# Nanobody substitutions against a DUF4259 protein

The target is a DUF4259 domain-containing protein from Hymenobacter.

Target sequence: MAAWGPYNFDNDDATNFAGDFMNTGSEVMLLEALVAAAEEEAHVEAETALPALAAAEIVAAWRGHPGTDFLPGLLPMVQRLDISDDEELVELAQQAVEAILKDSEPRDMWTENKQLDTWEAAQKDLLARLDAEPNP

Starting nanobody, numbered sequentially: QVQLQESGGGLVQAGGSLRLSCAASGSISSILVMGWYRQAPGKQRELVAAILGKGYKVYANSVKGRFTISRDNAANTVYLQMNSLKPEDTAVYYCNVLIRGGYHTLPSYWGQGTQVTVSS

Predicted structure:
């Protein structure tokens, strides 16, 4: 796992996911990343967790609540997303973030780096932005 | 490994209907997403519809209201009911599945494709 900070775009897996998403713009790409984490019954490995957190950030941005560190180049694609059922997509994103908060390789890494509080705060902020009213 | 068997394609007049099916078999622990893509000659492969195990469904805008995706989890089979077919629906239709493989792998498998031809 190549990461330079605890925020959700501060790693290669998230950056690669964002790059692929810019090329496809597909809701199904978000769903695949989110469901892999949300339906993991055990420990969520980084290869699953980091793309899922990036996908959840994209969902939050689509609802009008991008994080401060959101990739500016991604916003035009996000604004063009055609989401089939926004309530179910948000619930899936929340389930993914909650699974990752509970038991994941990123959680372990930031615990070891003594930045767990910062990393947890970022994910709780993401959950709050997912729960917020849509803002066109 | 996983094997995908698509069926149900063919030639149909505009306004007609077809039902595609795709059965997955082999070493499968969990199928997370099943879907249908299509590719017309000279065009890129595009999503048609996808369905999660819990029933969340996605459709391309061009097929909403005409196509219905469904899934039989016990049979590891996905279906695409295609109604009110148009000549622009002519393409090879591919089944795709995302599965949870061994040790945190998430492999994706493609079928061989089934031709759908809609005459005007």
């Amino acid at each position: 796992m190549a990461a330079w900070g605890p925020y959700n775009f501060d790693n290669d897996d998230a950056t690669n996911f964002a790059g692929d998403f810019m090329n496809t713009g597909s809701e199904v790409m978000l769903l695949e990343a989110l469901v892999a984490a949300a339906e993991e019954e055990a420990h969520v490995e980084a290869e699953t967790a980091l793309p899922a957190l990036a996908a959840a950030e994209i969902v939050a941005a689509w609802r009008g609540h991008p994080g401060t560190d959101f990739l500016p180049g991604l916003l035009p694609m996000v604004q063009r997303l055609d989401i089939s059922d926004d309530e179910e997509l948000v619930e899936l994103a929340q389930q993914a973030v909650e699974a990752i908060l509970k038991d994941s390789e990123p959680r372990d890494m930031w615990t070891e780096n003594k930045q767990l509080d910062t990393w947890e705060a970022a994910q709780k902020d993401l959950l709050a932005r997912l729960d917020a009213e849509p803002n066109p | 490994q996983v094997q995908l068997q698509e069926s149900g394609g063919g030639l149909v007049q505009a306004g007609g209907s077809l039902r595609l099916s795709c059965a997955a078999s082999g070493s499968i622990s969990s199928i997370l997403v099943m879907g249908w893509y299509r590719q017309a000659p000279g065009k890129q492969r595009e999503l048609v519809a996808a369905i999660l195990g819990k029933g969340y469904k996605v459709y391309a805008n061009s097929v909403k209201g005409r196509f219905t995706i469904s899934r039989d989890n016990a049979a590891n089979t996905v279906y695409l009911q295609m109604n009110s077919l148009k000549p622009e629906d002519t393409a090879v239709y591919y089944c795709n599945v995302l599965i949870r493989g061994g040790y945190h792998t998430l492999p994706s498998y493609w079928g061989q494709g089934t031709q759908v031809t809609v005459s005007s």

All structures and outcomes here come from computed predictions, not from measurements.

## Design 1: V33->Y

Problem: What does V33->Y in the binder's CDR1 do?

Solution: It is predicted to impair binding. The valine only grazes target E32 and V35, and tyrosine yields no reliable pose, perhaps because its ring needs more room. The starting nanobody remains the incumbent.

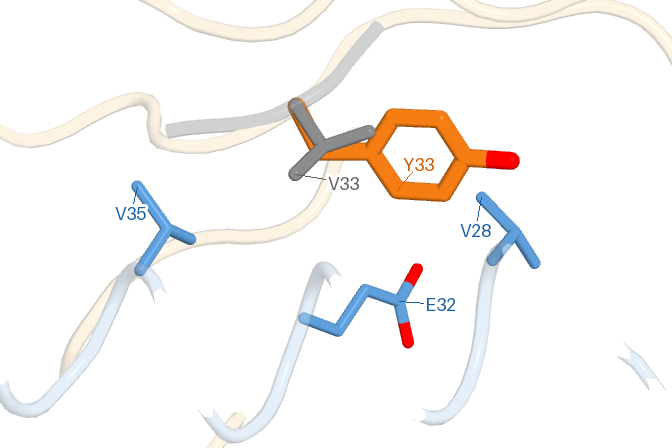
V33->Y overlaid near target V28, E32 and V35, with the old side chain gray, the new one orange and target residues blue. Throughout, dashed lines are the polar contacts of just the one model drawn; the text follows the consensus of the predictions, so the two can differ.

## Design 2: K54->R and K57->T

Problem: How do K54->R and K57->T, both in CDR2, fare together?

Solution: The modelled interaction gets much stronger. K54 merely brushes target E39, whereas R54 rests against target L92 and hydrogen-bonds to Q95. Position 57 skims target S84 either way, and binder N61 loses its hydrogen bond to target D82. Arginine's reach plausibly helps, though neither substitution is tested alone. Both enter the incumbent.

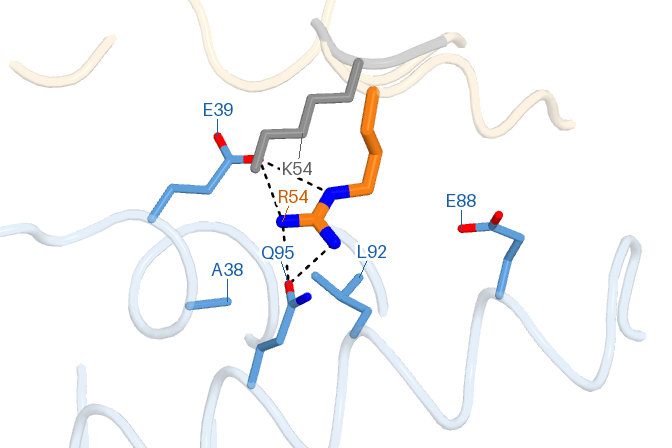
K54->R near target E39, L92 and Q95.

## Design 3: Y56->R

Problem: What follows from Y56->R in CDR2?

Solution: Predicted binding diminishes. The tyrosine lies against target E27, L31, S84, D85, E88 and L89, hydrogen-bonding to E27 and the D85 backbone. Arginine forms a salt bridge with E27, but in a different pose, reaching target W62 and the D82 and S84 backbones. Charge pairing apparently cannot replace the ring's fit, so Y56 stays.

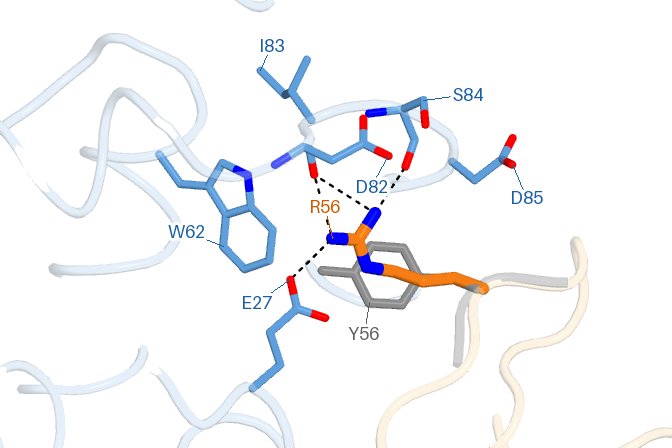
Y56->R overlaid near target E27, W62, D82 and S84.

## Design 4: H104->D

Problem: How does H104->D in CDR3 affect the interaction?

Solution: It is predicted to boost binding. Both side chains touch target E45, so the contacts do not explain why an acid is favored beside another acid. D104 joins the incumbent.

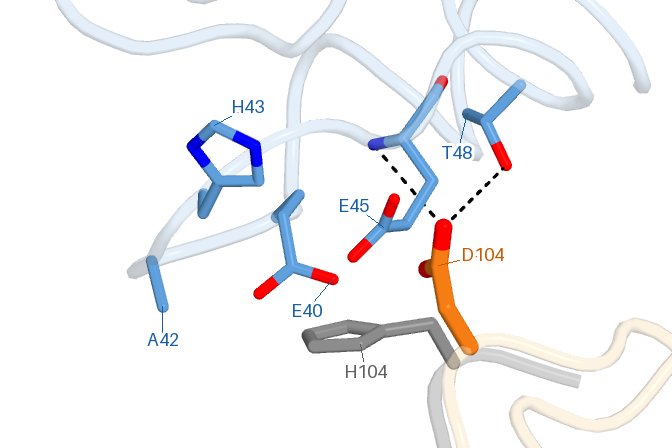
H104->D near target E40, H43 and E45.

## Design 5: Y56->M

Problem: What happens with Y56->M in CDR2?

Solution: The modelled interaction gets much weaker. Methionine keeps contact with target L31, E88 and L89 but loses the hydrogen bonds to E27 and D85. The backbone of binder T57 also loses a hydrogen bond to target S84. Hydrophobic packing alone seems insufficient, and the incumbent stands.

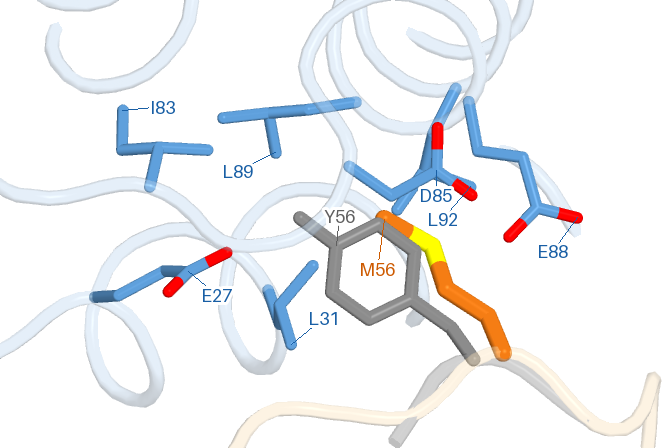
Y56->M near target E27, L31, D85 and L89.

## Design 6: R54->E and D104->H

Problem: What comes of pairing R54->E in CDR2 with D104->H in CDR3?

Solution: The pair is predicted to impair binding severely. The incumbent's R54 hydrogen-bonds to target Q95 and its D104 touches target E45, but this design has no dependable pose. Design 2 docks with H104 and differs only at position 54, which implicates the glutamate, possibly repelled by target E39. Neither substitution is kept.

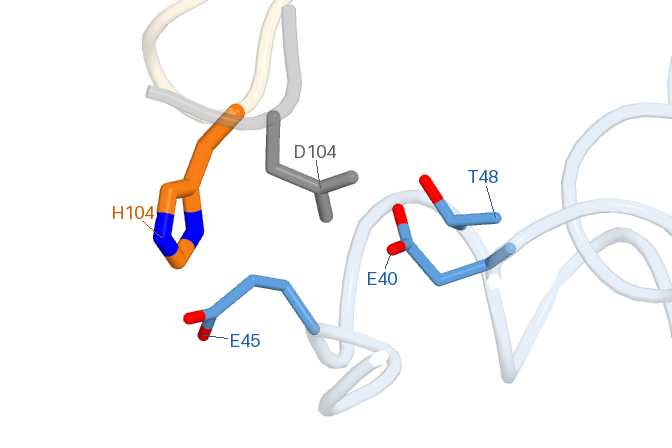
D104->H overlaid near target E40, E45 and T48.

## Design 7: L52->I and L98->F

Problem: How does the binder respond to L52->I in CDR2 plus L98->F in CDR3?

Solution: Predicted binding diminishes sharply. L52 normally sits on target L31 and V35, and L98 on target E32, but now no convincing pose emerges. Isoleucine's branching or phenylalanine's bulk could spoil the fit against this helix; their effects cannot be separated. Both leucines stay.

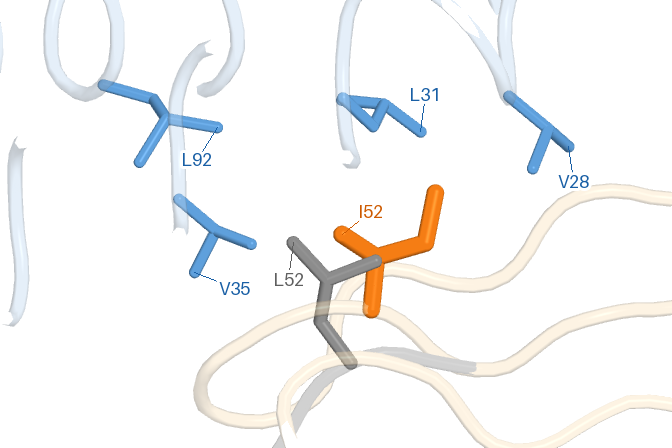
L52->I overlaid near target V28, L31 and V35.

## Design 8: P107->E

Problem: What is the effect of P107->E in CDR3?

Solution: It is predicted to improve binding. Neither residue makes lasting contact with the target, and binder D104 stops touching target E45. The contacts leave the gain unexplained, although removing proline could alter the loop's shape. E107 is carried forward.

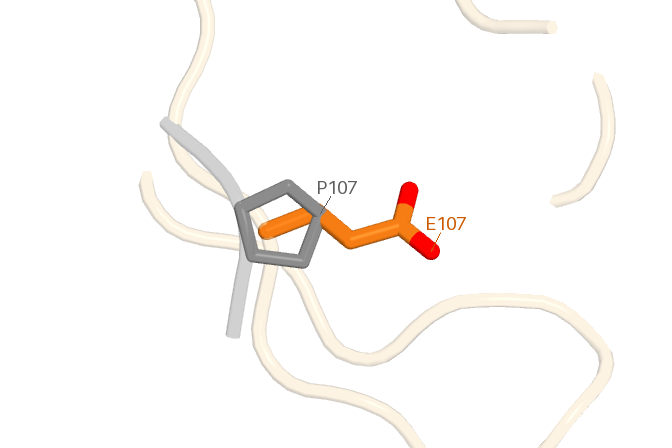
P107->E, with no target residue close enough to draw.

## Design 9: R54->I and Y56->Q

Problem: Where do R54->I and Y56->Q in CDR2 leave the design?

Solution: The modelled interaction becomes far weaker, with no trustworthy pose. In the incumbent, R54 forms a salt bridge with target E39 and a hydrogen bond with Q95. Isoleucine can make neither, while glutamine lacks the ring that Y56 lays against target L31 and L89. Either loss could matter, and both substitutions are discarded.

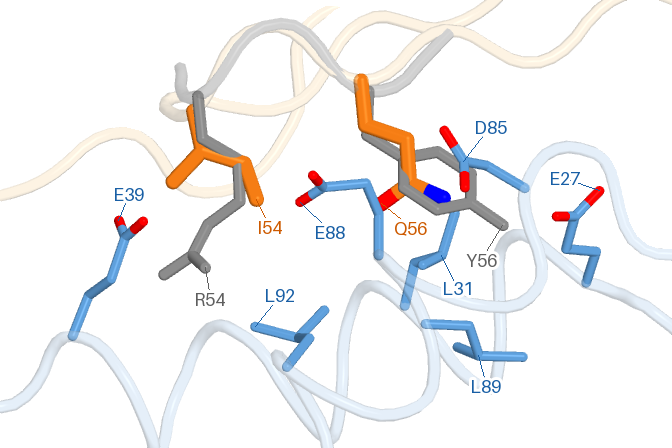
R54->I and Y56->Q overlaid near target E27, L31, E39 and L89.

## Design 10: R54->V

Problem: What does R54->V in CDR2 do by itself?

Solution: It is predicted to diminish binding greatly. Valine only grazes target E39, giving up both the salt bridge and the hydrogen bond to target Q95. This suggests that the position needs arginine's length and charged, hydrogen-bonding tip. R54 stays.

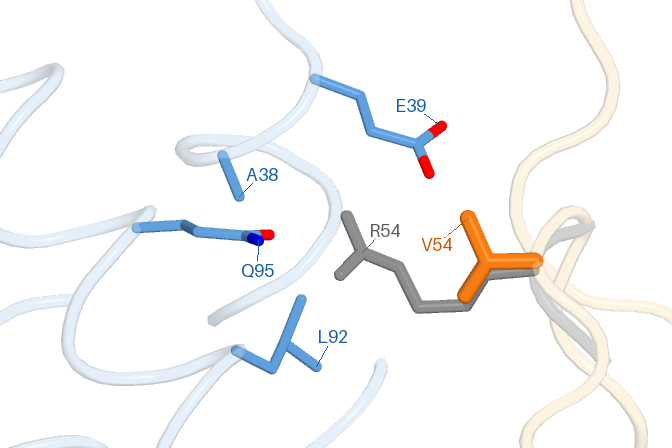
R54->V near target E39, L92 and Q95.

## Design 11: Y56->W and L98->H

Problem: How does Y56->W in CDR2 fare alongside L98->H in CDR3?

Solution: Together they are predicted to impair binding heavily, and no credible pose results. Tryptophan is larger than tyrosine and lacks its hydroxyl, which may compromise the fit at target E27 and D85. Histidine puts a polar ring where leucine meets target E32. Neither can be singled out, and the incumbent holds.

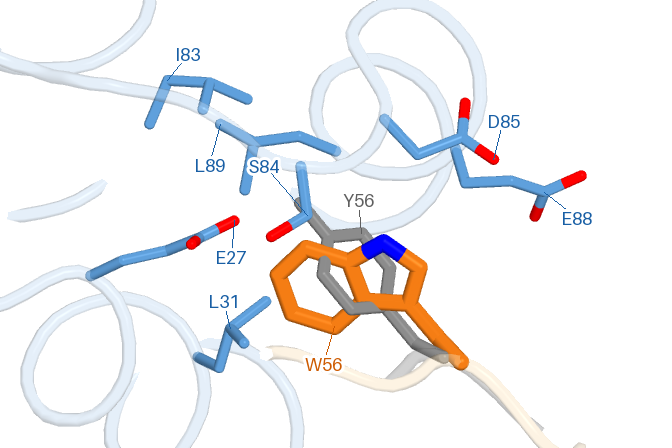
Y56->W overlaid near target E27, L31, D85 and E88.

## Design 12: V33->G

Problem: What results from V33->G in CDR1?

Solution: The modelled interaction weakens greatly. The incumbent's valine rests on target E32, while glycine makes no stable contact. Other contacts rearrange, with binder L52 leaving target V35 and binder Y56 leaving target S84. Taken with Design 1, this suggests that a compact side chain fills the space and supports neighboring residues. V33 is retained.

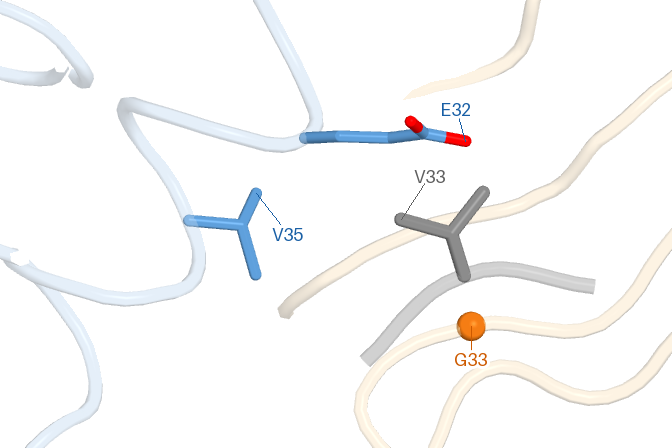
V33->G near target E32 and V35.

## Design 13: L106->A

Problem: How does L106->A in CDR3 turn out?

Solution: It is predicted to diminish binding. Leucine covers target A36, which alanine scarcely reaches. Binder R100 picks up packing against A36, and binder D104 gains contacts with target E40 and the E45 backbone, but these apparently do not make up for the lost nonpolar cover. L106 remains.

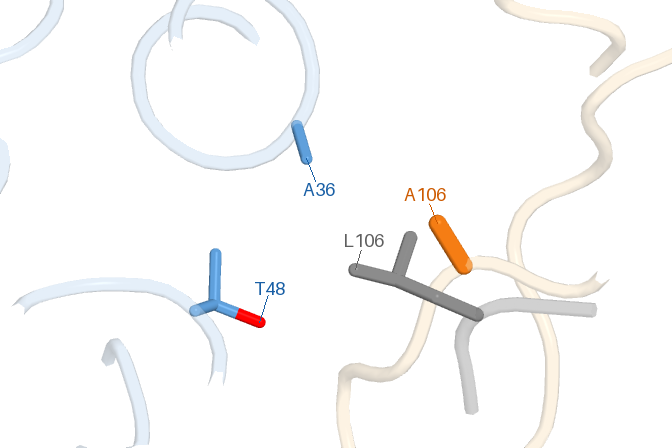
L106->A near target A36 and T48.

## Design 14: L32->F

Problem: What does L32->F in CDR1 bring?

Solution: A much weaker modelled interaction follows. Leucine sits on target A36, whereas phenylalanine lies against target E88, E91 and L92 in a different pose. The ring may fit the original site poorly despite being hydrophobic. The incumbent keeps L32.

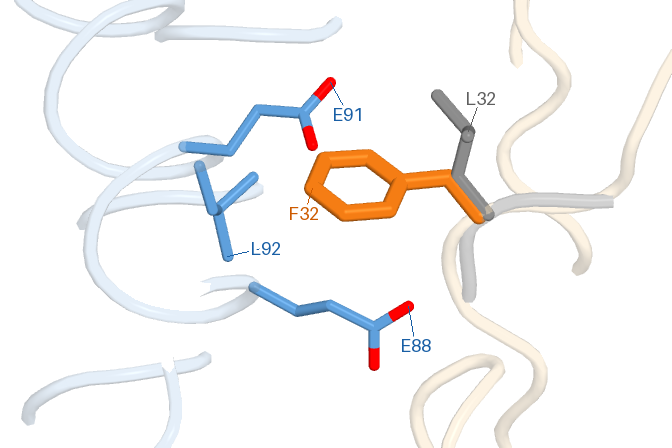
L32->F overlaid near target E88, E91 and L92.

## Design 15: Y56->N

Problem: How does Y56->N in CDR2 compare with the incumbent?

Solution: It is predicted to impair binding substantially. Asparagine trades tyrosine's broad network for a hydrogen bond to target E88. The pose shifts, and although new contacts form, binder L32, L47 and L52 leave target A36, V28 and L31, respectively. A short polar side chain seems unable to anchor the loop, so Y56 stays.

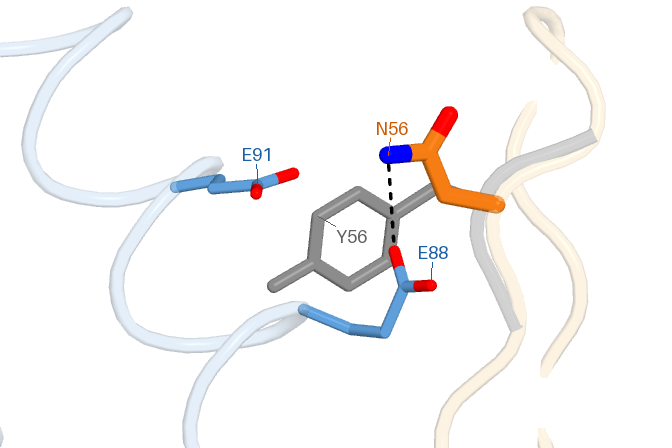
Y56->N overlaid near target E88 and E91.

## The final design

Design 8 is the best overall, carrying K54->R, K57->T, H104->D and P107->E. Its interface is modelled with confidence, and it is predicted to bind much better than the starting nanobody.

Final sequence: QVQLQESGGGLVQAGGSLRLSCAASGSISSILVMGWYRQAPGKQRELVAAILGRGYTVYANSVKGRFTISRDNAANTVYLQMNSLKPEDTAVYYCNVLIRGGYDTLESYWGQGTQVTVSS

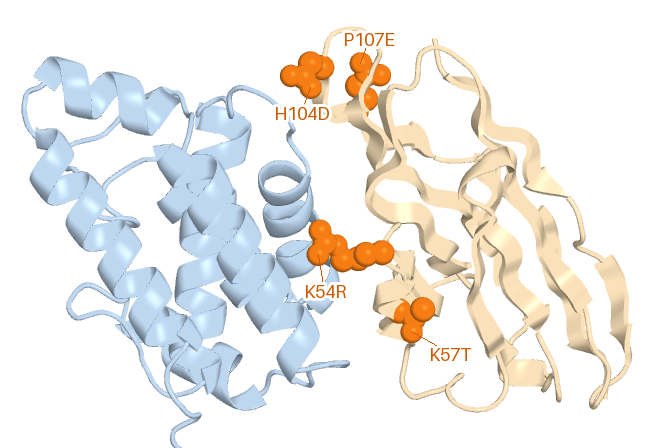
The final complex, with the target pale blue, the binder pale orange and the substituted side chains as orange spheres.

## What this target wants from a binder

The predictions favor two anchors in CDR2. Tyrosine at binder position 56 combines packing on target L31 and L89 with hydrogen bonds to E27 and the D85 backbone; arginine, methionine and asparagine each do worse. Arginine at binder position 54 reaches target E39 and Q95, and designs with aliphatic or acidic replacements fare poorly.

Medium-sized aliphatic side chains are favored along the target helix spanning E27 to A36. Binder L32 and L106 meet target A36, binder V33 and L98 meet E32, and binder L52 meets L31 and V35. Binder L47 and V58 cover target V28, and binder R100 pairs with target E40, though these three positions are untested.

The predictions also favor binder D104 and E107 without a clear contact explanation; D104 even lies near the like-charged target E40. They argue against the aromatic replacements tried at binder positions 32 and 33, against shrinking 33 or 106, and against giving up R54 or Y56.